Biochemist: The target is acyl-coenzyme A thioesterase 13 from Pentapetalae.

Target sequence: MEDDIPQKARKLLEGLSKGLGHELEAVTLEGMQVELAQKGLIRCNFVIPKHLSDQDGNWQAGAIAVLVDNVGAAAIFSSFGHLKASVAFDISYYSTAKIQEEVEIEAKVAGHKGKLASVVVKIKKKDSGEMIAMGKQWMTSVNVPQLSRL

Starting minibinder: MIPKVTVKSLKDLKENVKEIEKEQEKNDGKIIFRIKENGWEIIKLFLFMTSKKGIKSIRVRKIGEDLWLVIIE

This is the structural model for those sequences.
Amino acid sequence: MEDDIPQKARKLLEGLSKGLGHELEAVTLEGMQVELAQKGLIRCNFVIPKHLSDQDGNWQAGAIAVLVDNVGAAAIFSSFGHLKASVAFDISYYSTAKIQEEVEIEAKVAGHKGKLASVVVKIKKKDSGEMIAMGKQWMTSVNVPQLSRL
Amino acid sequence: MIPKVTVKSLKDLKENVKEIEKEQEKNDGKIIFRIKENGWEIIKLFLFMTSKKGIKSIRVRKIGEDLWLVIIE
Repeated sequence: MEDDIPQKARKLLEGLSKGLGHELEAVTLEGMQVELAQKGLIRCNFVIPKHLSDQDGNWQAGAIAVLVDNVGAAAIFSSFGHLKASVAFDISYYSTAKIQEEVEIEAKVAGHKGKLASVVVKIKKKDSGEMIAMGKQWMTSVNVPQLSRL
Repeated sequence: MIPKVTVKSLKDLKENVKEIEKEQEKNDGKIIFRIKENGWEIIKLFLFMTSKKGIKSIRVRKIGEDLWLVIIE
């Protein structure tokens, strides 16, 4: 039972990546591939599709925010076996990425205290390792709706 | 940083965009507002729908039972 929690986290993200989530997740996550799913660690690859471009051909900030949210939440789930609600969220944007570029999204649980847990999400260009964005979340255990998914 | 704008929804946020941008000028380029809904869900939708460029950072905090603080730089 507990030994398959990371596989359940992978399947959650794979469902979202097939466009089965709500409108925003469906538009932003379709095509994402889960490369690695372990307790407290999720890594995904994603080729930026044309429809997520801003007017300059760059990956729009809102799409990045959705990735940080969902991959981060999946990493939390992969550690604890249940969903938590976000109570604090930080994103830093360091550089841009163009449509058609491949990126890596890695979410790693950073710590926990009681019902609070934190995750750090790093997004990098896959070929160069250049940091695009970094997110941090604090999430708590509450009576929470699902992550809006299957 | 003293937020002057409180919005209730995504629609309300859109209707207050000019006032929020005016506050940005007074806050050294930071957009700061309070929202009475789940601020995390609203800011994701707002950023996606507007395709806002030049963002350096976003910070979102739950500061009350139904109150969130959002800071965009």

Structural biologist: Every structure and outcome here is computed, so the verdicts reflect predicted interfaces, not measured affinities.

Biochemist: What does W40→L/K53→W do for the binder?

Structural biologist: It scores about level with the start, which remains the baseline. Leucine still touches target F89 but cannot make tryptophan's hydrogen bond to target D69, and position 53 loses its salt bridge to target D56. New packing by binder F48 and V60 may compensate.

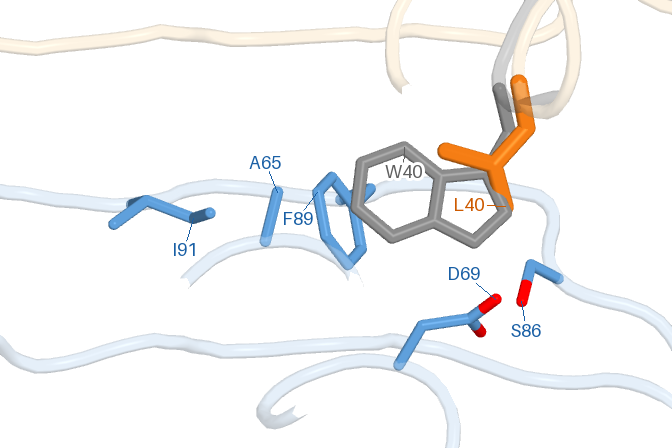
W40→L near target D69 and F89, with the old side chain gray, the new one orange and target residues blue. Each close-up shows one of several predicted models, with close polar atoms joined by dashes; the text goes by what most predictions agree on, which may be fewer bonds.

Biochemist: And E41→F/K52→N?

Structural biologist: Essentially a tie, so neither is kept. Phenylalanine removes a negative charge near target E25 and D69 and rests against target L24, while asparagine hydrogen-bonds to the target backbone at W59 and A61. Losses elsewhere, including binder S51's hydrogen bond to target Q60, may offset this.

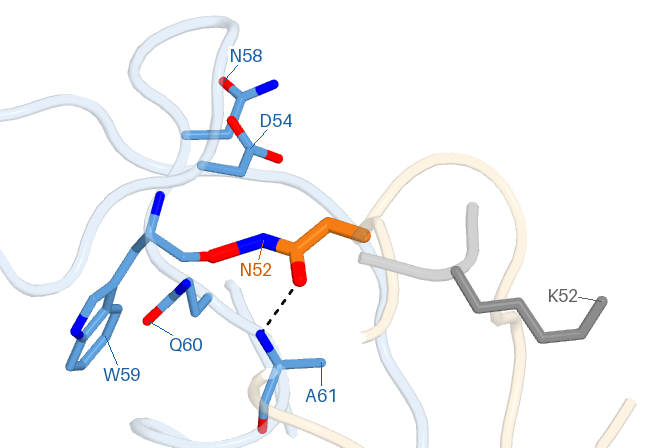
K52→N near target W59, Q60 and A61, with the old binder overlaid on the new pose.

Biochemist: What about R34→Y/D66→Y?

Structural biologist: This variant comes out ahead and becomes the baseline. Neither position contacts the target steadily, before or after. Binder F48 trades target V27 for G62 and A63, and binder V60 settles against target F89, so the benefit may be indirect.

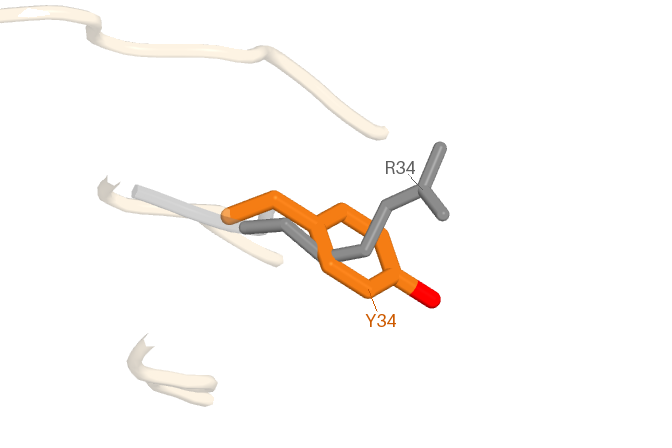
R34→Y, with no target residue close enough to draw.

Biochemist: How does R61→W fare?

Structural biologist: It scores above the baseline and is carried forward. On the binder's third strand, arginine lay against target A88 and paired with target D90; tryptophan only grazes target V87 and A88. Binder R59 now touches that aspartate, but the contacts hardly explain the gain.

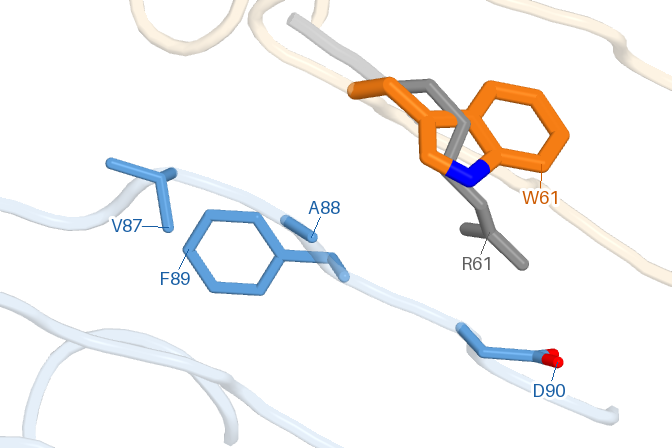
R61→W beside target V87, A88 and D90.

Biochemist: And S51→Y?

Structural biologist: The prediction barely moves, so serine stays. In this loop, tyrosine turns a glancing contact with target Q60 into real packing, apparently without benefit.

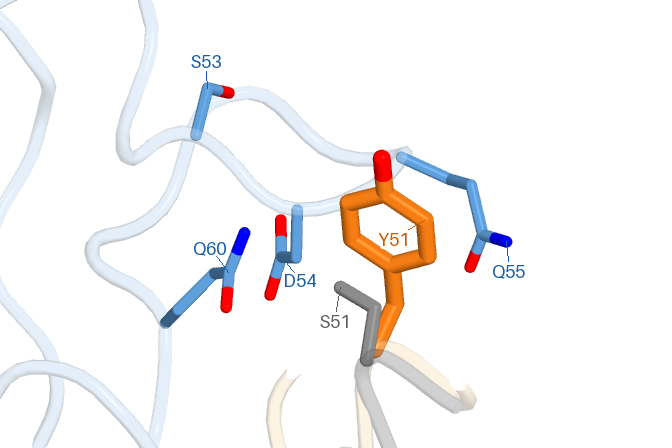
S51→Y near target S53, D54 and Q60.

Biochemist: What happens with F48→V/W68→H?

Structural biologist: It falls far behind. From the binder's second helix, phenylalanine spans target L24, Q60, G62, A63 and V66, whereas valine reaches only L24 and G62. Histidine also loses tryptophan's contact with target V87. Reduced hydrophobic coverage is a plausible cause, at either position.

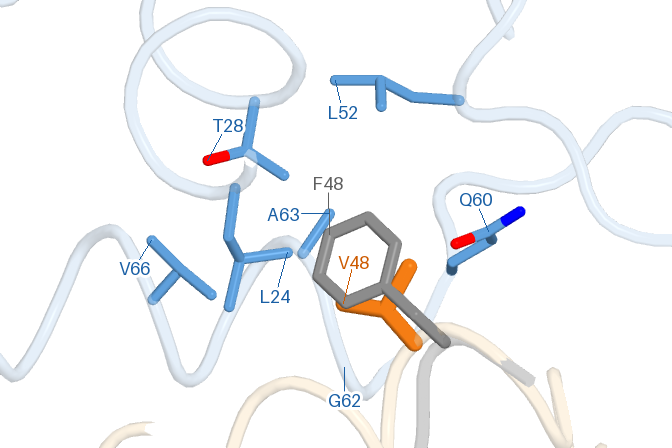
F48→V among target L24, Q60, G62, A63 and V66.

Biochemist: How about L45→A/I58→F?

Structural biologist: That scores far below the baseline. Position 45 just brushes target L24 either way. At 58, phenylalanine keeps the backbone hydrogen bond to target I91 and the contact with Y93, adding packing against target A65 and I91. The ring may fit awkwardly, or the lost leucine may matter; the contacts don't say.

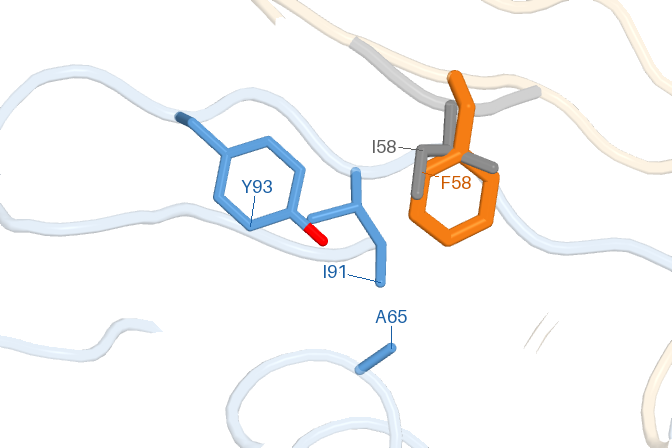
I58→F beside target A65, I91 and Y93.

Biochemist: And K44→M/K62→D?

Structural biologist: It trails by a wide margin. Methionine keeps lysine's contact with target V66 and adds A65, but cannot form the salt bridge to target D69. Aspartate at 62 preserves the contacts with target V87. I suspect the lost charge pair, though the mutations aren't separated.

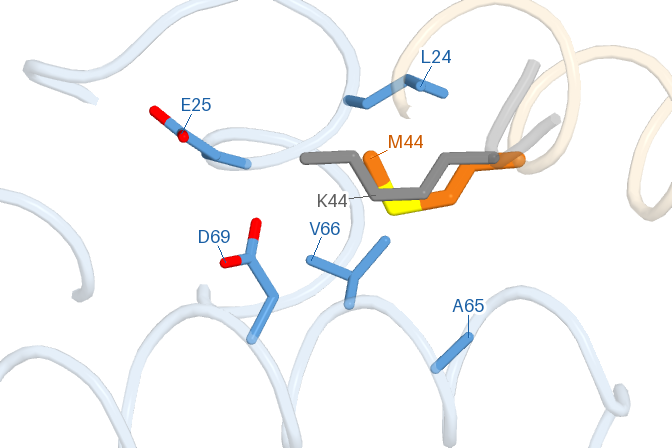
K44→M near target A65, V66 and D69.

Biochemist: What does K56→R do?

Structural biologist: It comes out about even and isn't adopted. Both residues hydrogen-bond to target Y93 through the backbone, which this conservative swap leaves intact.

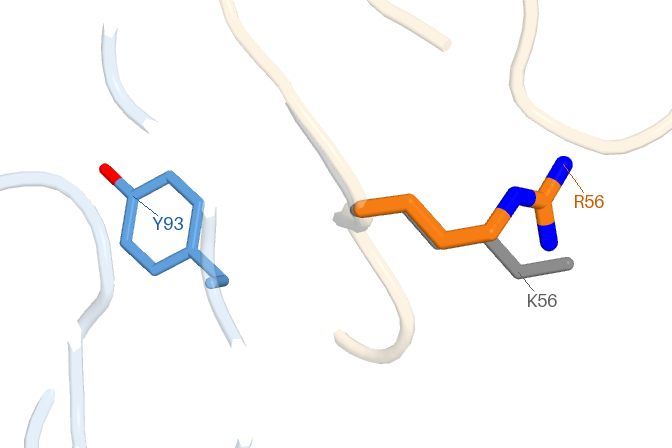
K56→R beside target Y93.

Biochemist: And K53→N?

Structural biologist: Level again, leaving the baseline unchanged. The binder loop exchanges a salt bridge with target D56 for a hydrogen bond and packing with target D54, seemingly a fair trade.

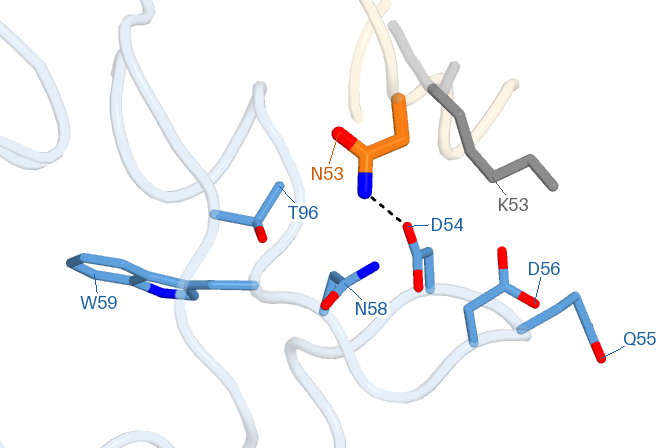
K53→N near target D54, Q55 and D56.

Biochemist: Where does W40→Y/G64→H land?

Structural biologist: Far behind in the prediction. Tyrosine still touches target D69 and F89 and adds S86 and Q137, but loses tryptophan's hydrogen bond to D69 and its contact with target A65. Position 64 has no steady contact either way. Since the leucine variant lost that bond and stayed level, the bond alone is an unlikely explanation.

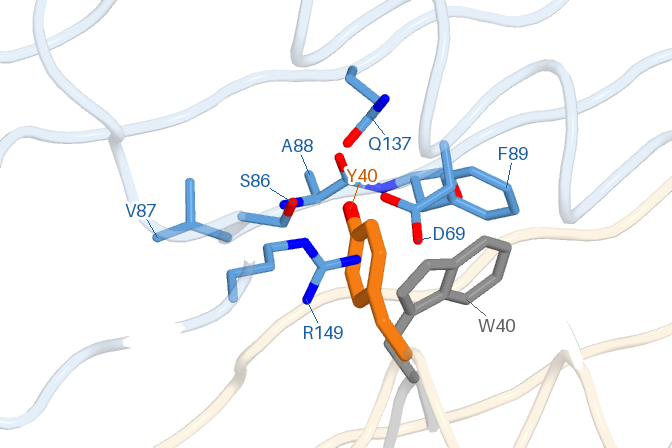
W40→Y among target D69, S86, F89 and Q137.

Biochemist: What about I55→V/V60→L?

Structural biologist: It scores well below the baseline. Position 55 retains target Y93 and gains A61, while 60 keeps its backbone bond and packing with target F89. Binder F48 shifts from target V66 toward V27 and L52, hinting that small shape changes alter how the helix sits.

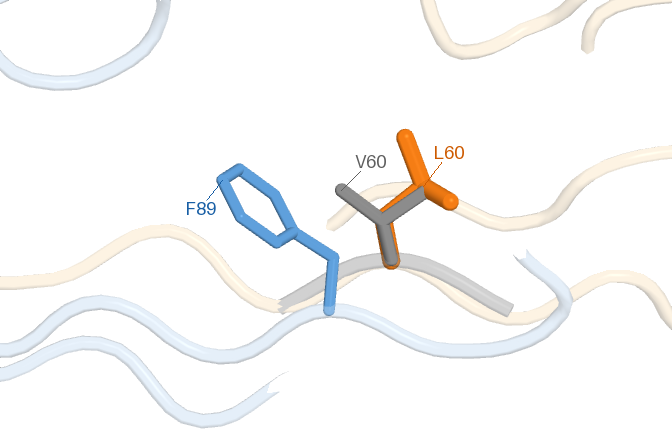
V60→L beside target F89.

Biochemist: And K53→H/K56→I?

Structural biologist: This one comes out behind. Histidine gives up the salt bridge to target D56 and only skims target D54, lacking the hydrogen bond asparagine made. Isoleucine keeps the backbone bond to target Y93. An unreplaced polar contact may be the cost, though isoleucine could contribute.

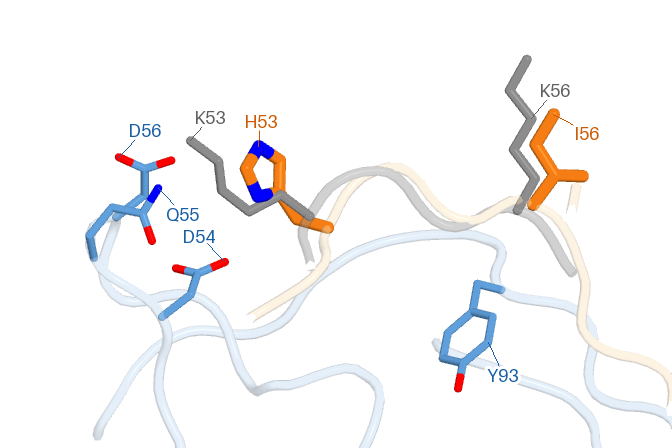
K53→H/K56→I near target D54, D56 and Y93.

Biochemist: How does L47→R/K56→H do?

Structural biologist: It drops far below the baseline. Leucine sat against target G62, but arginine merely grazes target L24. The binder shifts, and its F48 loses that same target residue, although histidine keeps the backbone bond to target Y93. A long, charged side chain probably suits this helix face poorly.

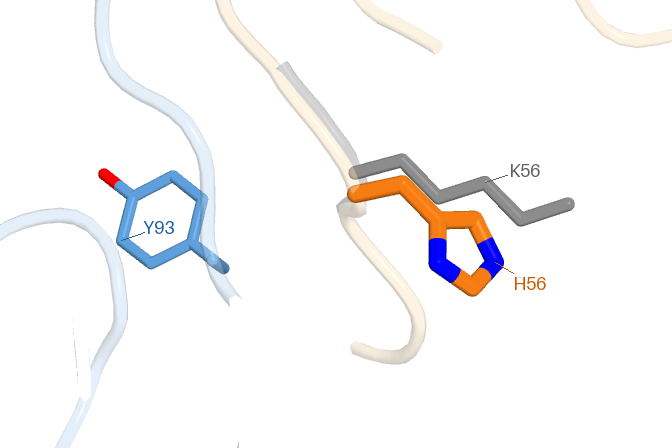
K56→H beside target Y93.

Biochemist: And D28→G/W61→R?

Structural biologist: It comes out ahead, becoming the baseline. Restored arginine regains target A88 and the salt bridge to target D90, and binder W40 adds a hydrogen bond to target S86. Loop position 28 has no steady target contact. Because tryptophan earlier outscored arginine, glycine may be helping indirectly, but no variant isolates it.

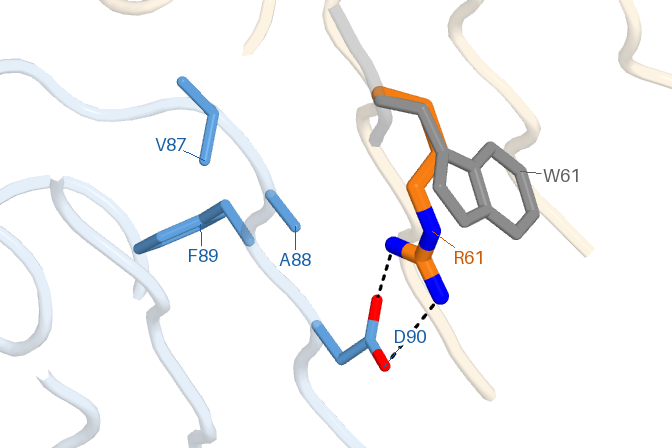
W61→R beside target V87, A88 and D90.

Biochemist: What comes of T50→V/K62→L?

Structural biologist: It lands a long way behind. Position 50 has no stable contact, and leucine retains lysine's backbone bond and packing with target V87. Binder W40 loses its bond to target S86, and binder L47 leaves target A65, but the mutated residues' own contacts offer no explanation.

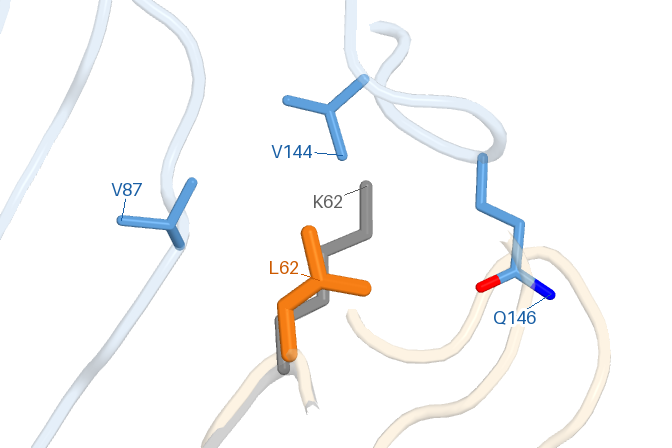
K62→L near target V87, V144 and Q146.

Biochemist: And R59→D?

Structural biologist: That mutation alone scores far below the baseline. Arginine lay against target D90, and aspartate puts a negative charge beside that carboxylate, making repulsion the likely cause.

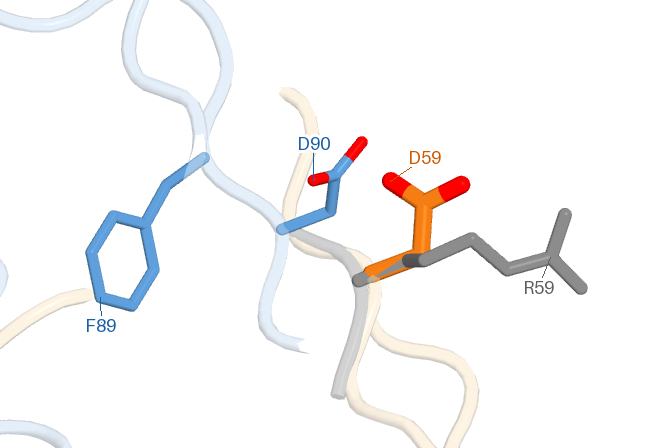
R59→D beside target F89 and D90.

Biochemist: How about L45→Q/V60→I?

Structural biologist: The prediction puts it far behind. Glutamine, like leucine, scarcely reaches target L24, and isoleucine keeps valine's contacts with target F89. Binder W40, K44 and L47 each lose an interaction, so the helix may sit differently. Both variants that enlarge position 60 trail badly, though each carries another mutation.

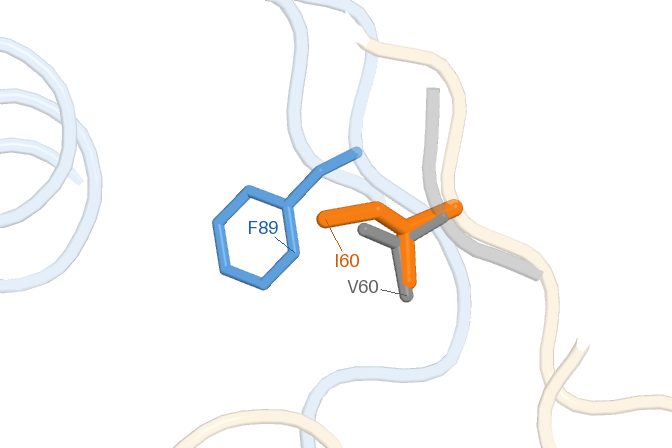
V60→I beside target F89.

Biochemist: And K14→R/I58→V?

Structural biologist: It scores well below the baseline. Position 14 makes no steady target contact. At 58, valine keeps the backbone bond to target I91 but no longer reaches target Y93, suggesting that isoleucine's extra carbon matters.

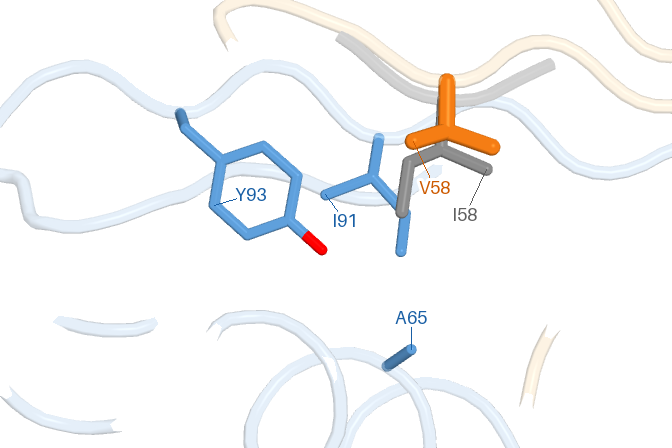
I58→V beside target A65, I91 and Y93.

Biochemist: Which design is best overall?

Structural biologist: The one carrying D28→G/R34→Y/D66→Y, with arginine back at 61. It comes out far ahead of the start, with a confidently predicted interface, although none of those mutated residues steadily touches the target.

Final sequence: MIPKVTVKSLKDLKENVKEIEKEQEKNGGKIIFYIKENGWEIIKLFLFMTSKKGIKSIRVRKIGEYLWLVIIE

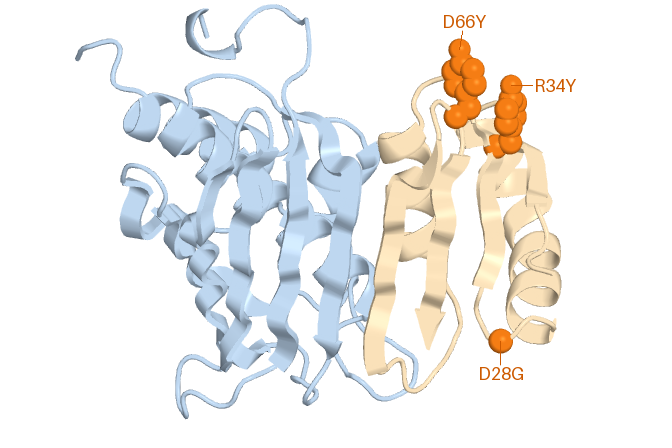
The final complex, with the target pale blue, the binder pale orange and side chains that differ from the start as orange spheres.

Biochemist: So what does this target want from a binder?

Structural biologist: The predictions favor a strand paired with the target's own, with binder K56, I58, V60 and K62 making backbone hydrogen bonds to target Y93, I91, F89 and V87, respectively. Those bonds persist in variants that score poorly, so side chains appear to matter too: isoleucine at 58, valine at 60, lysine at 62, and lysine or arginine at 56. Arginine suits 59, beside target D90, while the salt bridge from 61 seems optional.

Alongside that strand, they favor a binder helix offering tryptophan at 40 to target D69, S86 and F89, lysine at 44 to target E25 and D69, leucine at 47 to target A65 and F89, and phenylalanine at 48 to the patch around target L24 and V66. Binder loop positions 51 to 53 are more forgiving, and positions away from the interface are worth exploring.

The clearest thing to avoid is a negative charge at 59. Paired mutations also argue, less directly, against shrinking 48, neutralizing 44, charging 47, resizing 58, enlarging 60 or placing tyrosine at 40.